Shaping a Helical Minibinder to the Strands of Elongation Factor P

An exposed stretch of β-strands poses an awkward chemical problem. Aromatic and aliphatic side chains lie among acids and amides, so a binder must cover the nonpolar patches without cutting the polar groups off from hydrogen-bonding partners. The site studied here was of this kind, on elongation factor P from Spirochaetota, and the binder was a 66-residue protein with two helices.

Target sequence: MNYEDIKKGMILKFENDLWYVAWCQHHKPGKGGAVMRTKLRNVLRGNMLERVFRGGDTLEQARVDNKTAQLLYRDGLDFVFMDQDTFEQYTVSEDIVGDAVKYLKDQMLAELKIYQDEVIAVEPPMFVELEVVETDPGLRGDTVSGGSKPATLETGAVVQVPLFVNVGEKIRVDTRDDRYIERVK

Starting binder sequence: SPITEEERAELQRLLQEYQEALEQASALAGDPGSPAYRYWAREVERAKSEMRRLARRIRRRRRRAQ

Folding the sequences together gives this model.
């Protein structure tokens, strides 16, 4: 594949390892060729690597299966998911679930990335609707300044919200960039 | 759906039992030595065990059908 095709969430295969693309940015300097800046997580070891790819680099995307699975329960540091299609059970360590844990609650659907029958990544739903459990009191009606404040959700995520959002309200969040979208209800 | 109506209903019951037991145990977590807390904590573990058994039964049934 071409370096320009790299996207967040891909699994790259190079140097005999699998690498999860945690972040990427296309960069075109005034001189020299365009490049793709990446932050990669080694799937097996968990370490991070920053890498720049450019034209002529040989890249291979790992063939992974994506499965929609329901989080059934937590068992210590493990998460037990069940494939919604086959009902195969997957026990996934907290390390593999990673940052997705901040948006997951029991019975919620998630996407599992599977390579050779092992779960190598977990992604929360693209959009979640979660209750705010902690935030500063809002100045009701004061949205003109474009101000924002942090709000802690029932699952532990912290997102920036408009000042009018209060504890007890349910909000829709884009989990890809931790972005407040709207109040629900 | 890859599961039977009976299997789906059993899963739904177990998930509901798990959620109720977890909620009850969480409300009592300030007194973990109490008999009430221990009852609901055991119910949490029972529901987990039953869900694991259900998943294995479904897997065996599906493999026999192949």
């Amino acid at each position: 594949m071409n370096y320009e095709d790299i996207k967040k969430g891909m699994i790259l295969k190079f140097e005999n390892d699998l690498w999860y693309v945690a972040w990427c940015q296309h960069h075109k300097p005034g001189k020299g060729g365009a490049v793709m800046r990446t932050k990669l997580r080694n799937v097996l070891r968990g370490n991070m690597l920053e890498r720049v790819f450019r034209g002529g680099d040989t890249l291979e995307q790992a063939r992974v299966d994506n499965k929609t699975a329901q989080l059934l329960y937590r068992d210590g540091l493990d998460f037990v998911f069940m494939d919604q299609d086959t009902f195969e059970q997957y026990t996934v360590s907290e390390d593999i679930v990673g940052d997705a844990v901040k948006y997951l609650k029991d019975q919620m659907l998630a996407e599992l990335k599977i390579y050779q029958d092992e779960v190598i990544a977990v992604e929360p739903p693209m959009f979640v609707e979660l209750e705010v459990v902690e935030t500063d009191p809002g100045l009701r009606g004061d949205t003109v300044s474009g101000g924002s404040k942090p709000a802690t959700l029932e699952t532990g995520a912290v997102v920036q919200v408009p000042l009018f959002v209060n504890v007890g309200e349910k909000i829709r969040v884009d989990t890809r960039d931790d972005r407040y979208i709207e109040r629900v209800k | 759906s890859p599961i039977t109506e009976e299997e789906r209903a059993e899963l739904q019951r177990l998930l509901q039992e798990y959620q109720e037991a977890l909620e009850q145990a969480s409300a009592l977590a300030g007194d973990p030595g109490s008999p009430a807390y221990r009852y609901w904590a055991r119910e949490v573990e029972r529901a987990k065990s039953e869900m694991r058994r259900l998943a294995r039964r479904i897997r065996r049934r599906r493999r026999r059908a192949q």

All structures and binding outcomes described here were computed, and none was measured. Each variant was made from the working design, meaning the best design up to that point, and was compared with it.

The first variant changed binder tyrosine 18 to phenylalanine and serine 49 to glutamine. Tyr18, in helix 1, lay against target Tyr73 and hydrogen-bonded to target Asp106, while Ser49, in helix 2, had no consistent partner. Under these mutations, predicted affinity went down, and both were discarded. The variant could not be placed reliably on the target. Phenylalanine lacks the hydroxyl that forms tyrosine's hydrogen bond, which offered a plausible cause, but the two mutations could not be separated.

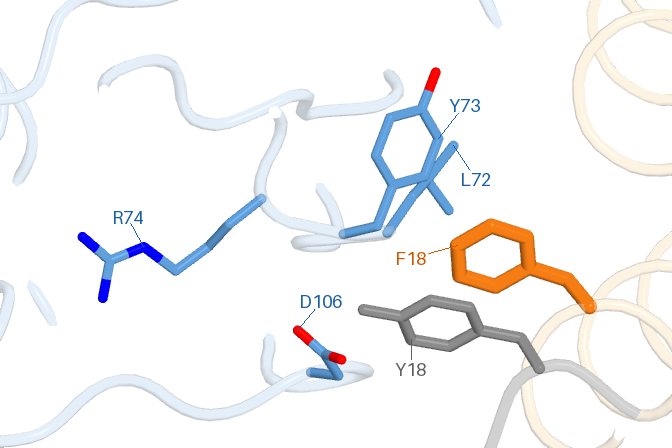
Tyrosine 18 to phenylalanine near target Leu72, Tyr73, Arg74 and Asp106, with the old side chain in gray, the new one in orange and target residues in blue. Dashes in these pictures mark polar contacts in a single prediction; a bond that most other predictions lack is treated as absent in the text.

The next variant paired tyrosine 18 to phenylalanine with proline 2 to valine. Pro2, in the binder's N-terminal loop, rested on target Asp85 and Phe87. This variant was predicted to bind less tightly than the working design and was set aside. Its position on the target was again uncertain, and suspicion fell on the missing hydroxyl, which both weaker variants had in common.

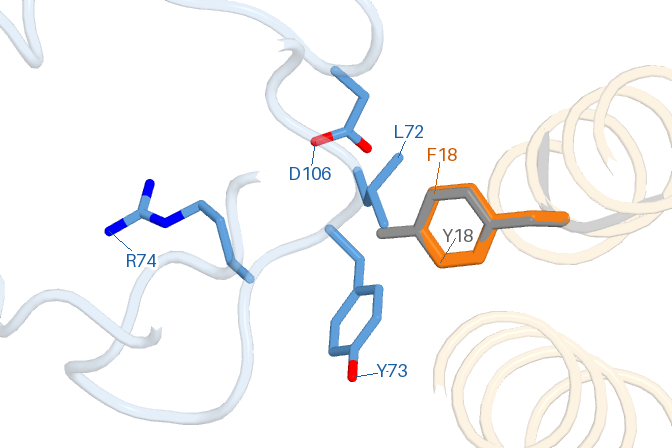
Tyrosine 18 to phenylalanine, laid onto the earlier design's pose, with target Leu72, Tyr73, Arg74 and Asp106.

Proline 2 to valine was then made alone, replacing the ring that touched target Asp85 and Phe87. It made for an essentially unchanged binder in the prediction and was not retained. Val2 had no lasting contact with the target, so the proline's contacts appeared dispensable. By inference, the preceding loss came mainly from the mutation at position 18.

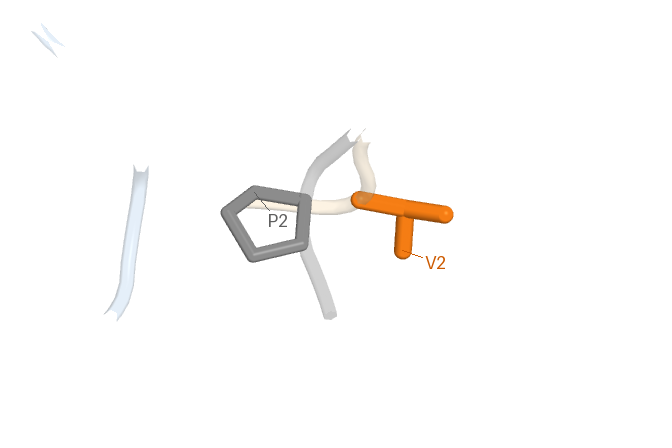
Proline 2 to valine, with the old binder laid onto the new pose and no target residue near enough to be drawn.

Two mutations in helix 1 followed, glutamate 7 to aspartate and serine 26 to arginine. Neither original residue touched the target consistently. Computed affinity rose, and this variant became the working design. Asp7 only grazed target Phe87, and Arg26 had no regular partner. Elsewhere, binder Ile3 gained contact with target Thr86, and binder Arg62 formed a salt bridge with target Glu88. The benefit may have been indirect, and neither mutation could be credited alone.

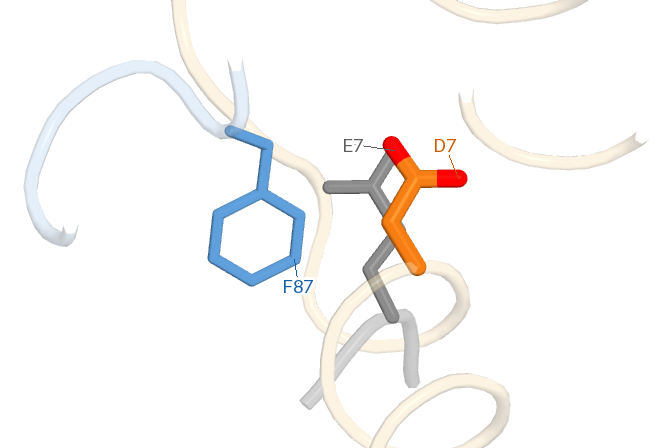
Glutamate 7 to aspartate beside target Phe87.

Leucine 15 to tyrosine was combined with methionine 51 to glutamate. Leu15, in helix 1, touched target Leu72. Met51, in helix 2, lay against target Tyr73 and made a backbone hydrogen bond with target Gln89. The variant was predicted to bind far less tightly and was rejected. No dependable bound structure emerged. A bulky ring may have crowded Leu72, and a carboxylate would be costly to bury against Tyr73, but either or both could have been responsible.

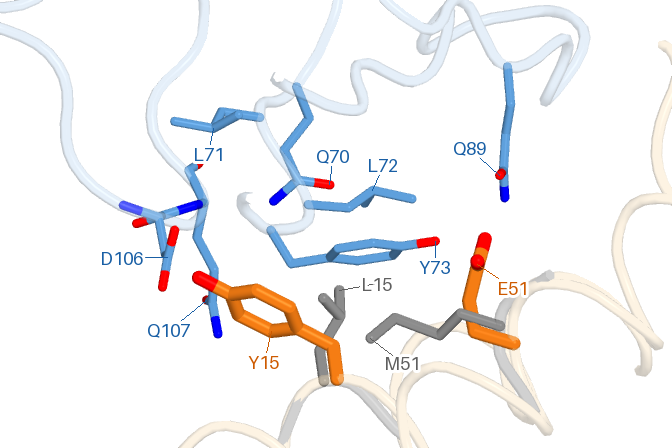
Leucine 15 to tyrosine and methionine 51 to glutamate, laid onto the earlier design's pose, with target residues including Leu72, Tyr73 and Gln89.

Isoleucine 3 to glycine altered the N-terminal loop, where Ile3 touched target Thr86 and Phe87. This made for a worse binder in the model, and isoleucine was kept. The complex could not be modelled with confidence. Glycine offers no side chain to cover an aromatic ring and also loosens the backbone, and both effects probably worked against it.

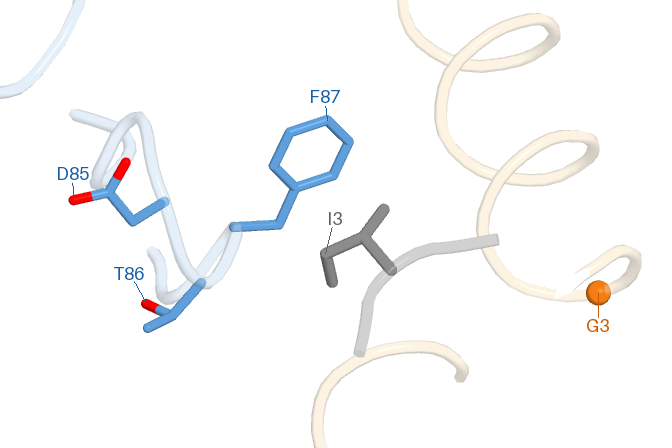
Isoleucine 3 to glycine, laid onto the earlier design's pose, with target Asp85, Thr86 and Phe87.

Arginine 8 to alanine shortened a helix 1 side chain that also lay against target Phe87. Predicted affinity fell, and the mutation was dropped. The binding arrangement was again left uncertain. Arginine can cover a ring with its methylene chain and flat guanidinium group, and alanine was presumably too short to do the same.

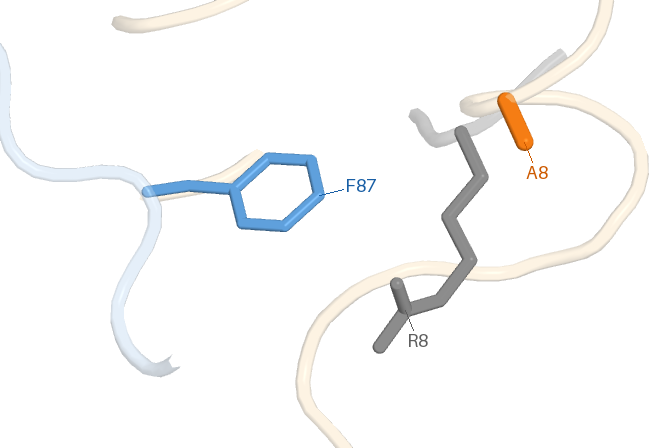
Arginine 8 to alanine beside target Phe87.

Leucine 22 to asparagine changed a helix 1 residue that only brushed target Asp106. The variant was expected to bind about as tightly as the working design, which stayed in place. Asn22 made the same marginal contact. The position seemed too peripheral for the choice between a nonpolar and a polar side chain to matter much.

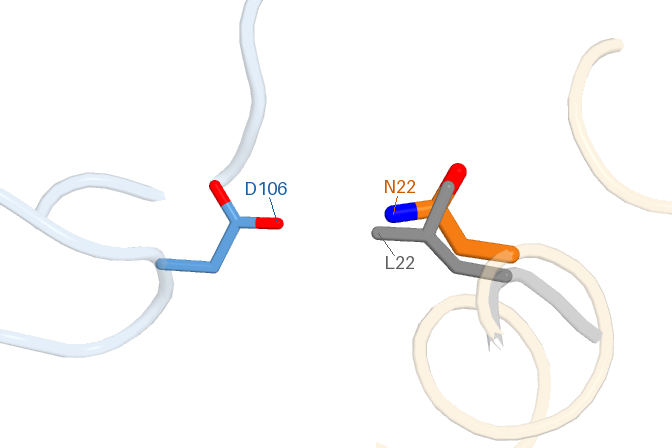
Leucine 22 to asparagine near target Asp106.

Arginine 62 to asparagine came next, late in helix 2. Arg62 hydrogen-bonded to the backbone of target Thr86 and formed a salt bridge with target Glu88. The result was a binder of much the same predicted strength, and it was not adopted. Asn62 kept neither interaction. Exposed polar contacts compete with water, which may explain why these were worth so little.

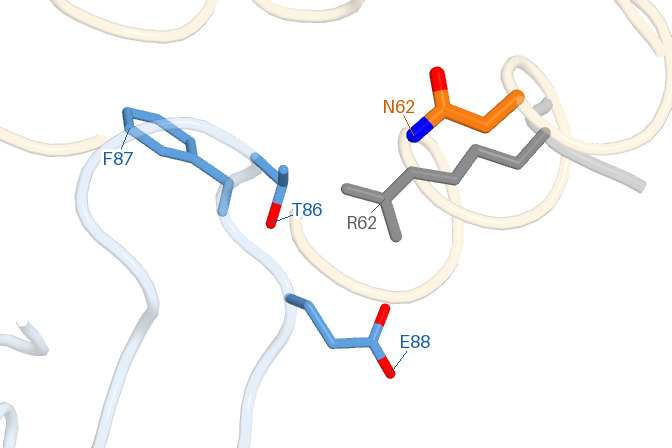
Arginine 62 to asparagine with target Thr86, Phe87 and Glu88.

Isoleucine 3 to threonine returned to the loop residue that touched target Thr86 and Phe87. Modelled affinity went down, and the working design stood. Thr3 still reached Phe87 but no longer Thr86. Threonine is branched like isoleucine but smaller and more polar, so it probably covered this patch less well.

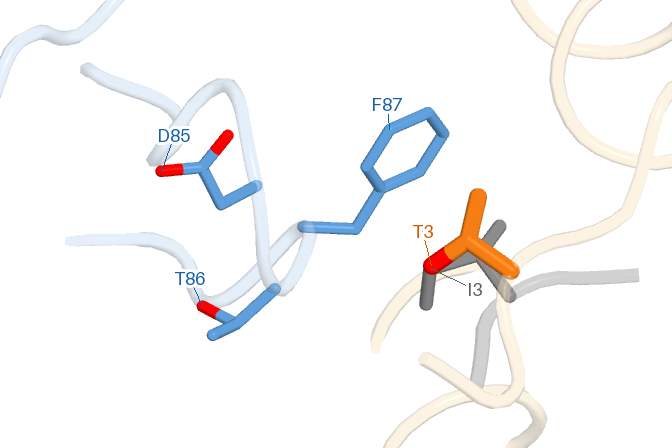
Isoleucine 3 to threonine with target Asp85, Thr86 and Phe87.

Glutamine 19 to serine shortened a helix 1 residue that had only glancing contact with target Gln107. This variant was predicted to bind more tightly and became the working design. Ser19 likewise only skimmed Gln107, while binder Met51 gained contact with target Leu72. The contacts at position 19 did not explain the gain, although a smaller side chain may have let the helices settle closer.

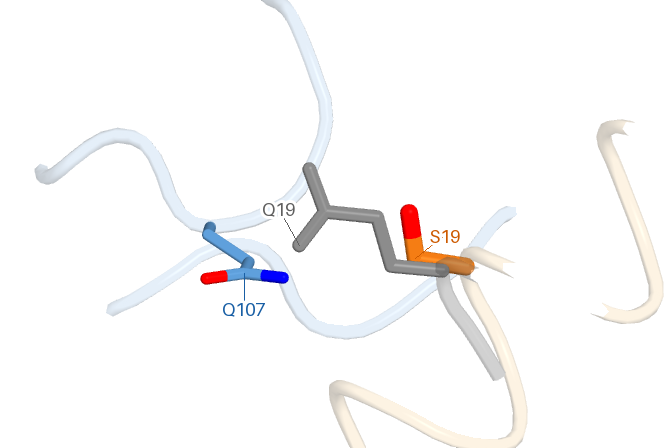
Glutamine 19 to serine near target Gln107.

Alanine 55 to leucine enlarged a helix 2 residue that touched target Gln89. It made for a better predicted binder and was carried forward. Leu55 reached target Leu72 as well as Gln89, with which it also made a backbone hydrogen bond. Binder Leu15 gained a backbone hydrogen bond with target Gln107, and binder Tyr18 now lay against target Asp106 and bonded to the backbone of target Arg74. An unfavorable approach between binder Glu45 and target Asp75 disappeared, though so did the contacts of binder Ile3 with Thr86 and binder Leu11 with Phe87. Leucine probably filled nonpolar space that alanine had left empty, reseating the binder slightly.

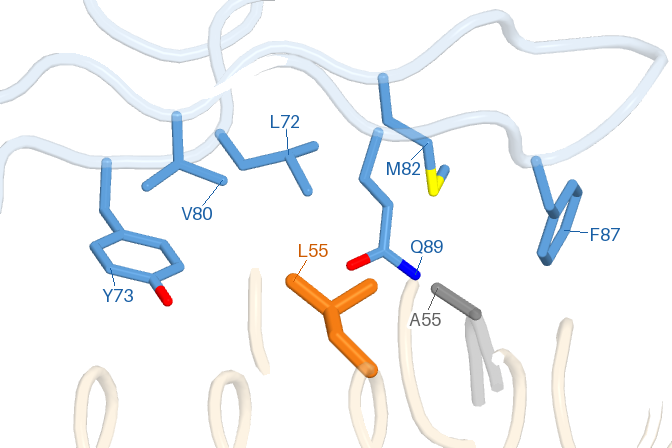
Alanine 55 to leucine among target Leu72, Tyr73, Val80, Met82, Phe87 and Gln89.

Serine 19 to arginine replaced a residue that by now hydrogen-bonded to target Asp106. Predicted affinity dropped, and serine stayed. Despite its complementary charge, Arg19 made only faint contact with Asp106 and Gln107. Binder Leu11 regained target Phe87 and binder Leu55 reached target Met82, but Leu55 lost Leu72 and its hydrogen bond with Gln89, and Tyr18 lost its bond to Arg74. As with glutamine, a long side chain here seemed to hinder close seating.

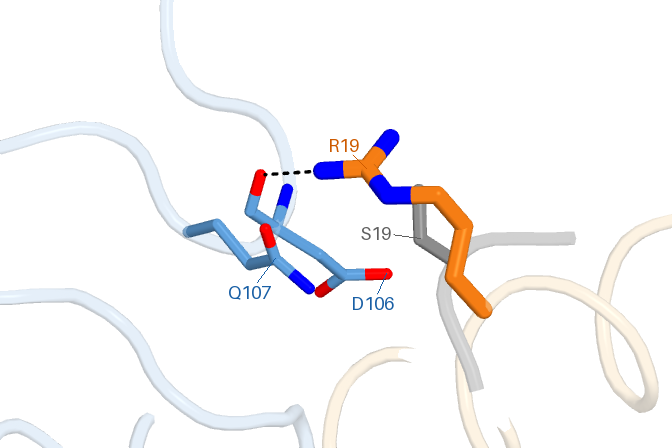
Serine 19 to arginine near target Asp106 and Gln107.

Serine 19 to histidine was then joined with methionine 51 to phenylalanine. Ser19 bonded to target Asp106, and Met51 rested against target Tyr73. The variant was predicted to bind far more weakly and was discarded. It could not be positioned with any certainty. Rigid rings may have fitted poorly where a small serine and a flexible methionine had sat, although their separate effects were unknown.

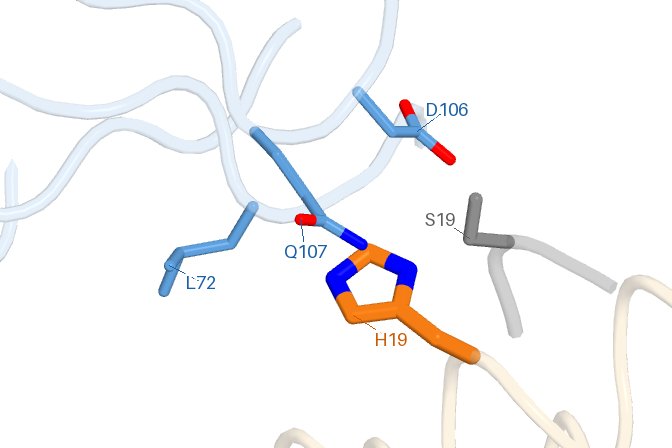
Serine 19 to histidine with target Leu72, Asp106 and Gln107.

Alanine 27 to arginine changed a helix 1 position that had no regular target contact. This made for a stronger binder in the prediction, and it became the working design. Arg27 formed a salt bridge with target Glu131, and binder Ser19 gained a hydrogen bond to target Gln107. Binder Ile58 lost contact with target Phe87, and binder Glu23 came near the like charges of target Glu131 and Glu154. Extending the interface to this acidic patch apparently outweighed those costs.

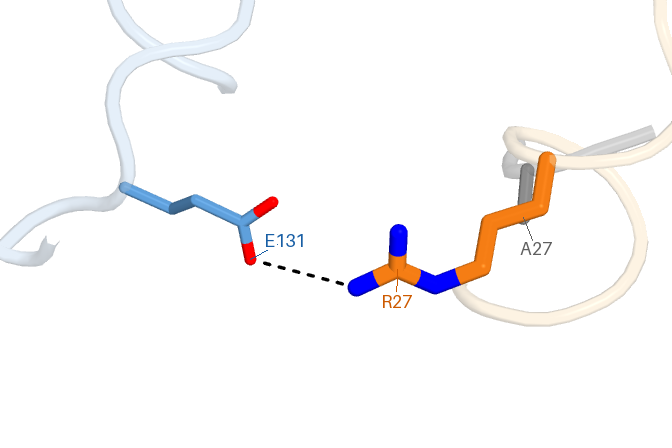
Alanine 27 to arginine beside target Glu131.

Isoleucine 3 to valine removed one carbon from the binder residue resting on target Phe87. Computed affinity declined, and isoleucine was retained. Val3 touched both Thr86 and Phe87, binder Arg8 gained hydrogen bonds to the backbone of target Gln84 and Asp85, and binder Leu11 reached Phe87. Binder Glu23 drew away from target Glu131, but Ser19 lost its bonds to Asp106 and Gln107. The shorter side chain may have shifted the binder, favoring one end of the interface at the other's expense.

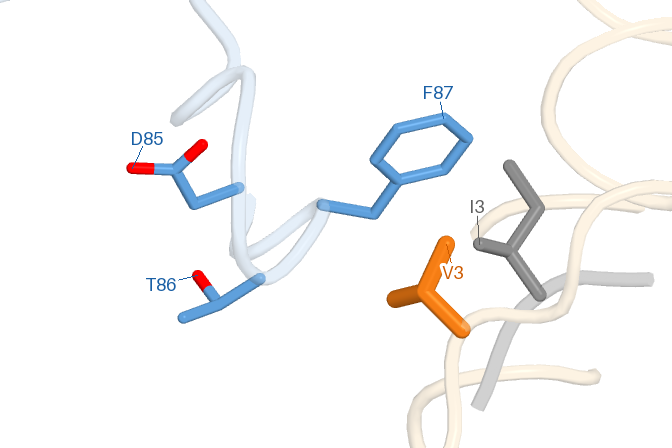
Isoleucine 3 to valine with target Asp85, Thr86 and Phe87.

Leucine 15 to methionine altered a helix 1 residue lying against target Leu72 and Gln107. The variant was predicted to bind about as tightly as the working design and did not replace it. Met15 kept both contacts and added target Gln70, while binder Ser19 lost its bond to Gln107. A flexible nonpolar side chain of similar size appeared to serve equally well.

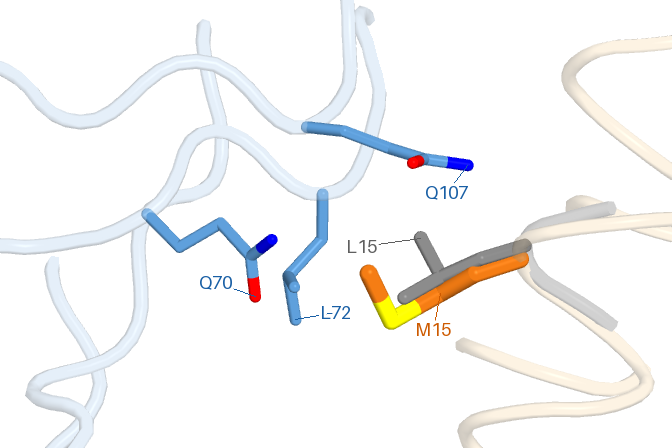
Leucine 15 to methionine with target Gln70, Leu72 and Gln107.

The best design overall was therefore the one established by alanine 27 to arginine. It also carried glutamate 7 to aspartate, serine 26 to arginine, glutamine 19 to serine and alanine 55 to leucine. It was predicted to bind far better than the starting design, and its interface was modelled with confidence. In that model, binder Arg26 joined Arg27 in pairing with target Glu131.

Final binder sequence: SPITEEDRAELQRLLQEYSEALEQARRLAGDPGSPAYRYWAREVERAKSEMRRLLRRIRRRRRRAQ

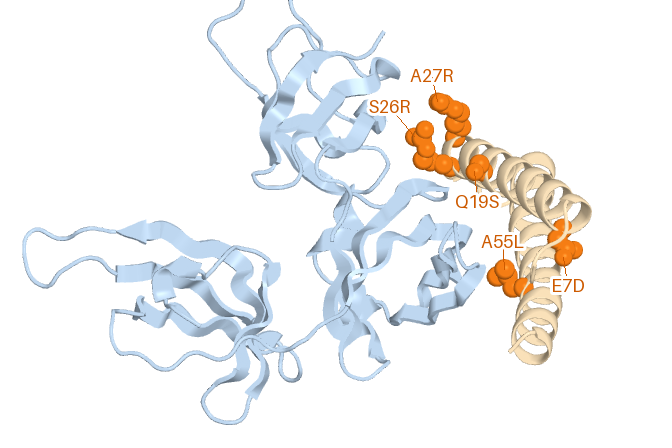
The final complex, with the target in pale blue, the binder in pale orange and the side chains that differ from the start as orange spheres.

The predictions favored a binder that covered target Leu72, Tyr73 and Gln89 with aliphatic side chains: leucine at binder position 55, leucine or methionine at 15, and methionine at 51. Target Phe87 was best served by binder Ile3 and Arg8. Around target Arg74, Asp106 and Gln107, the favored partners were tyrosine at 18, apparently for its hydroxyl, and a small serine at 19. The acidic patch at target Glu131 favored positive charge, supplied by arginine at 27. Binder positions 2, 22 and 62 tolerated the substitutions tried.

The predictions disfavored smaller side chains at binder positions 3 and 8 and long ones at 19. Aromatic residues at 15 or 51 and an acid at 51 also called for caution, although they were tested only alongside a second mutation.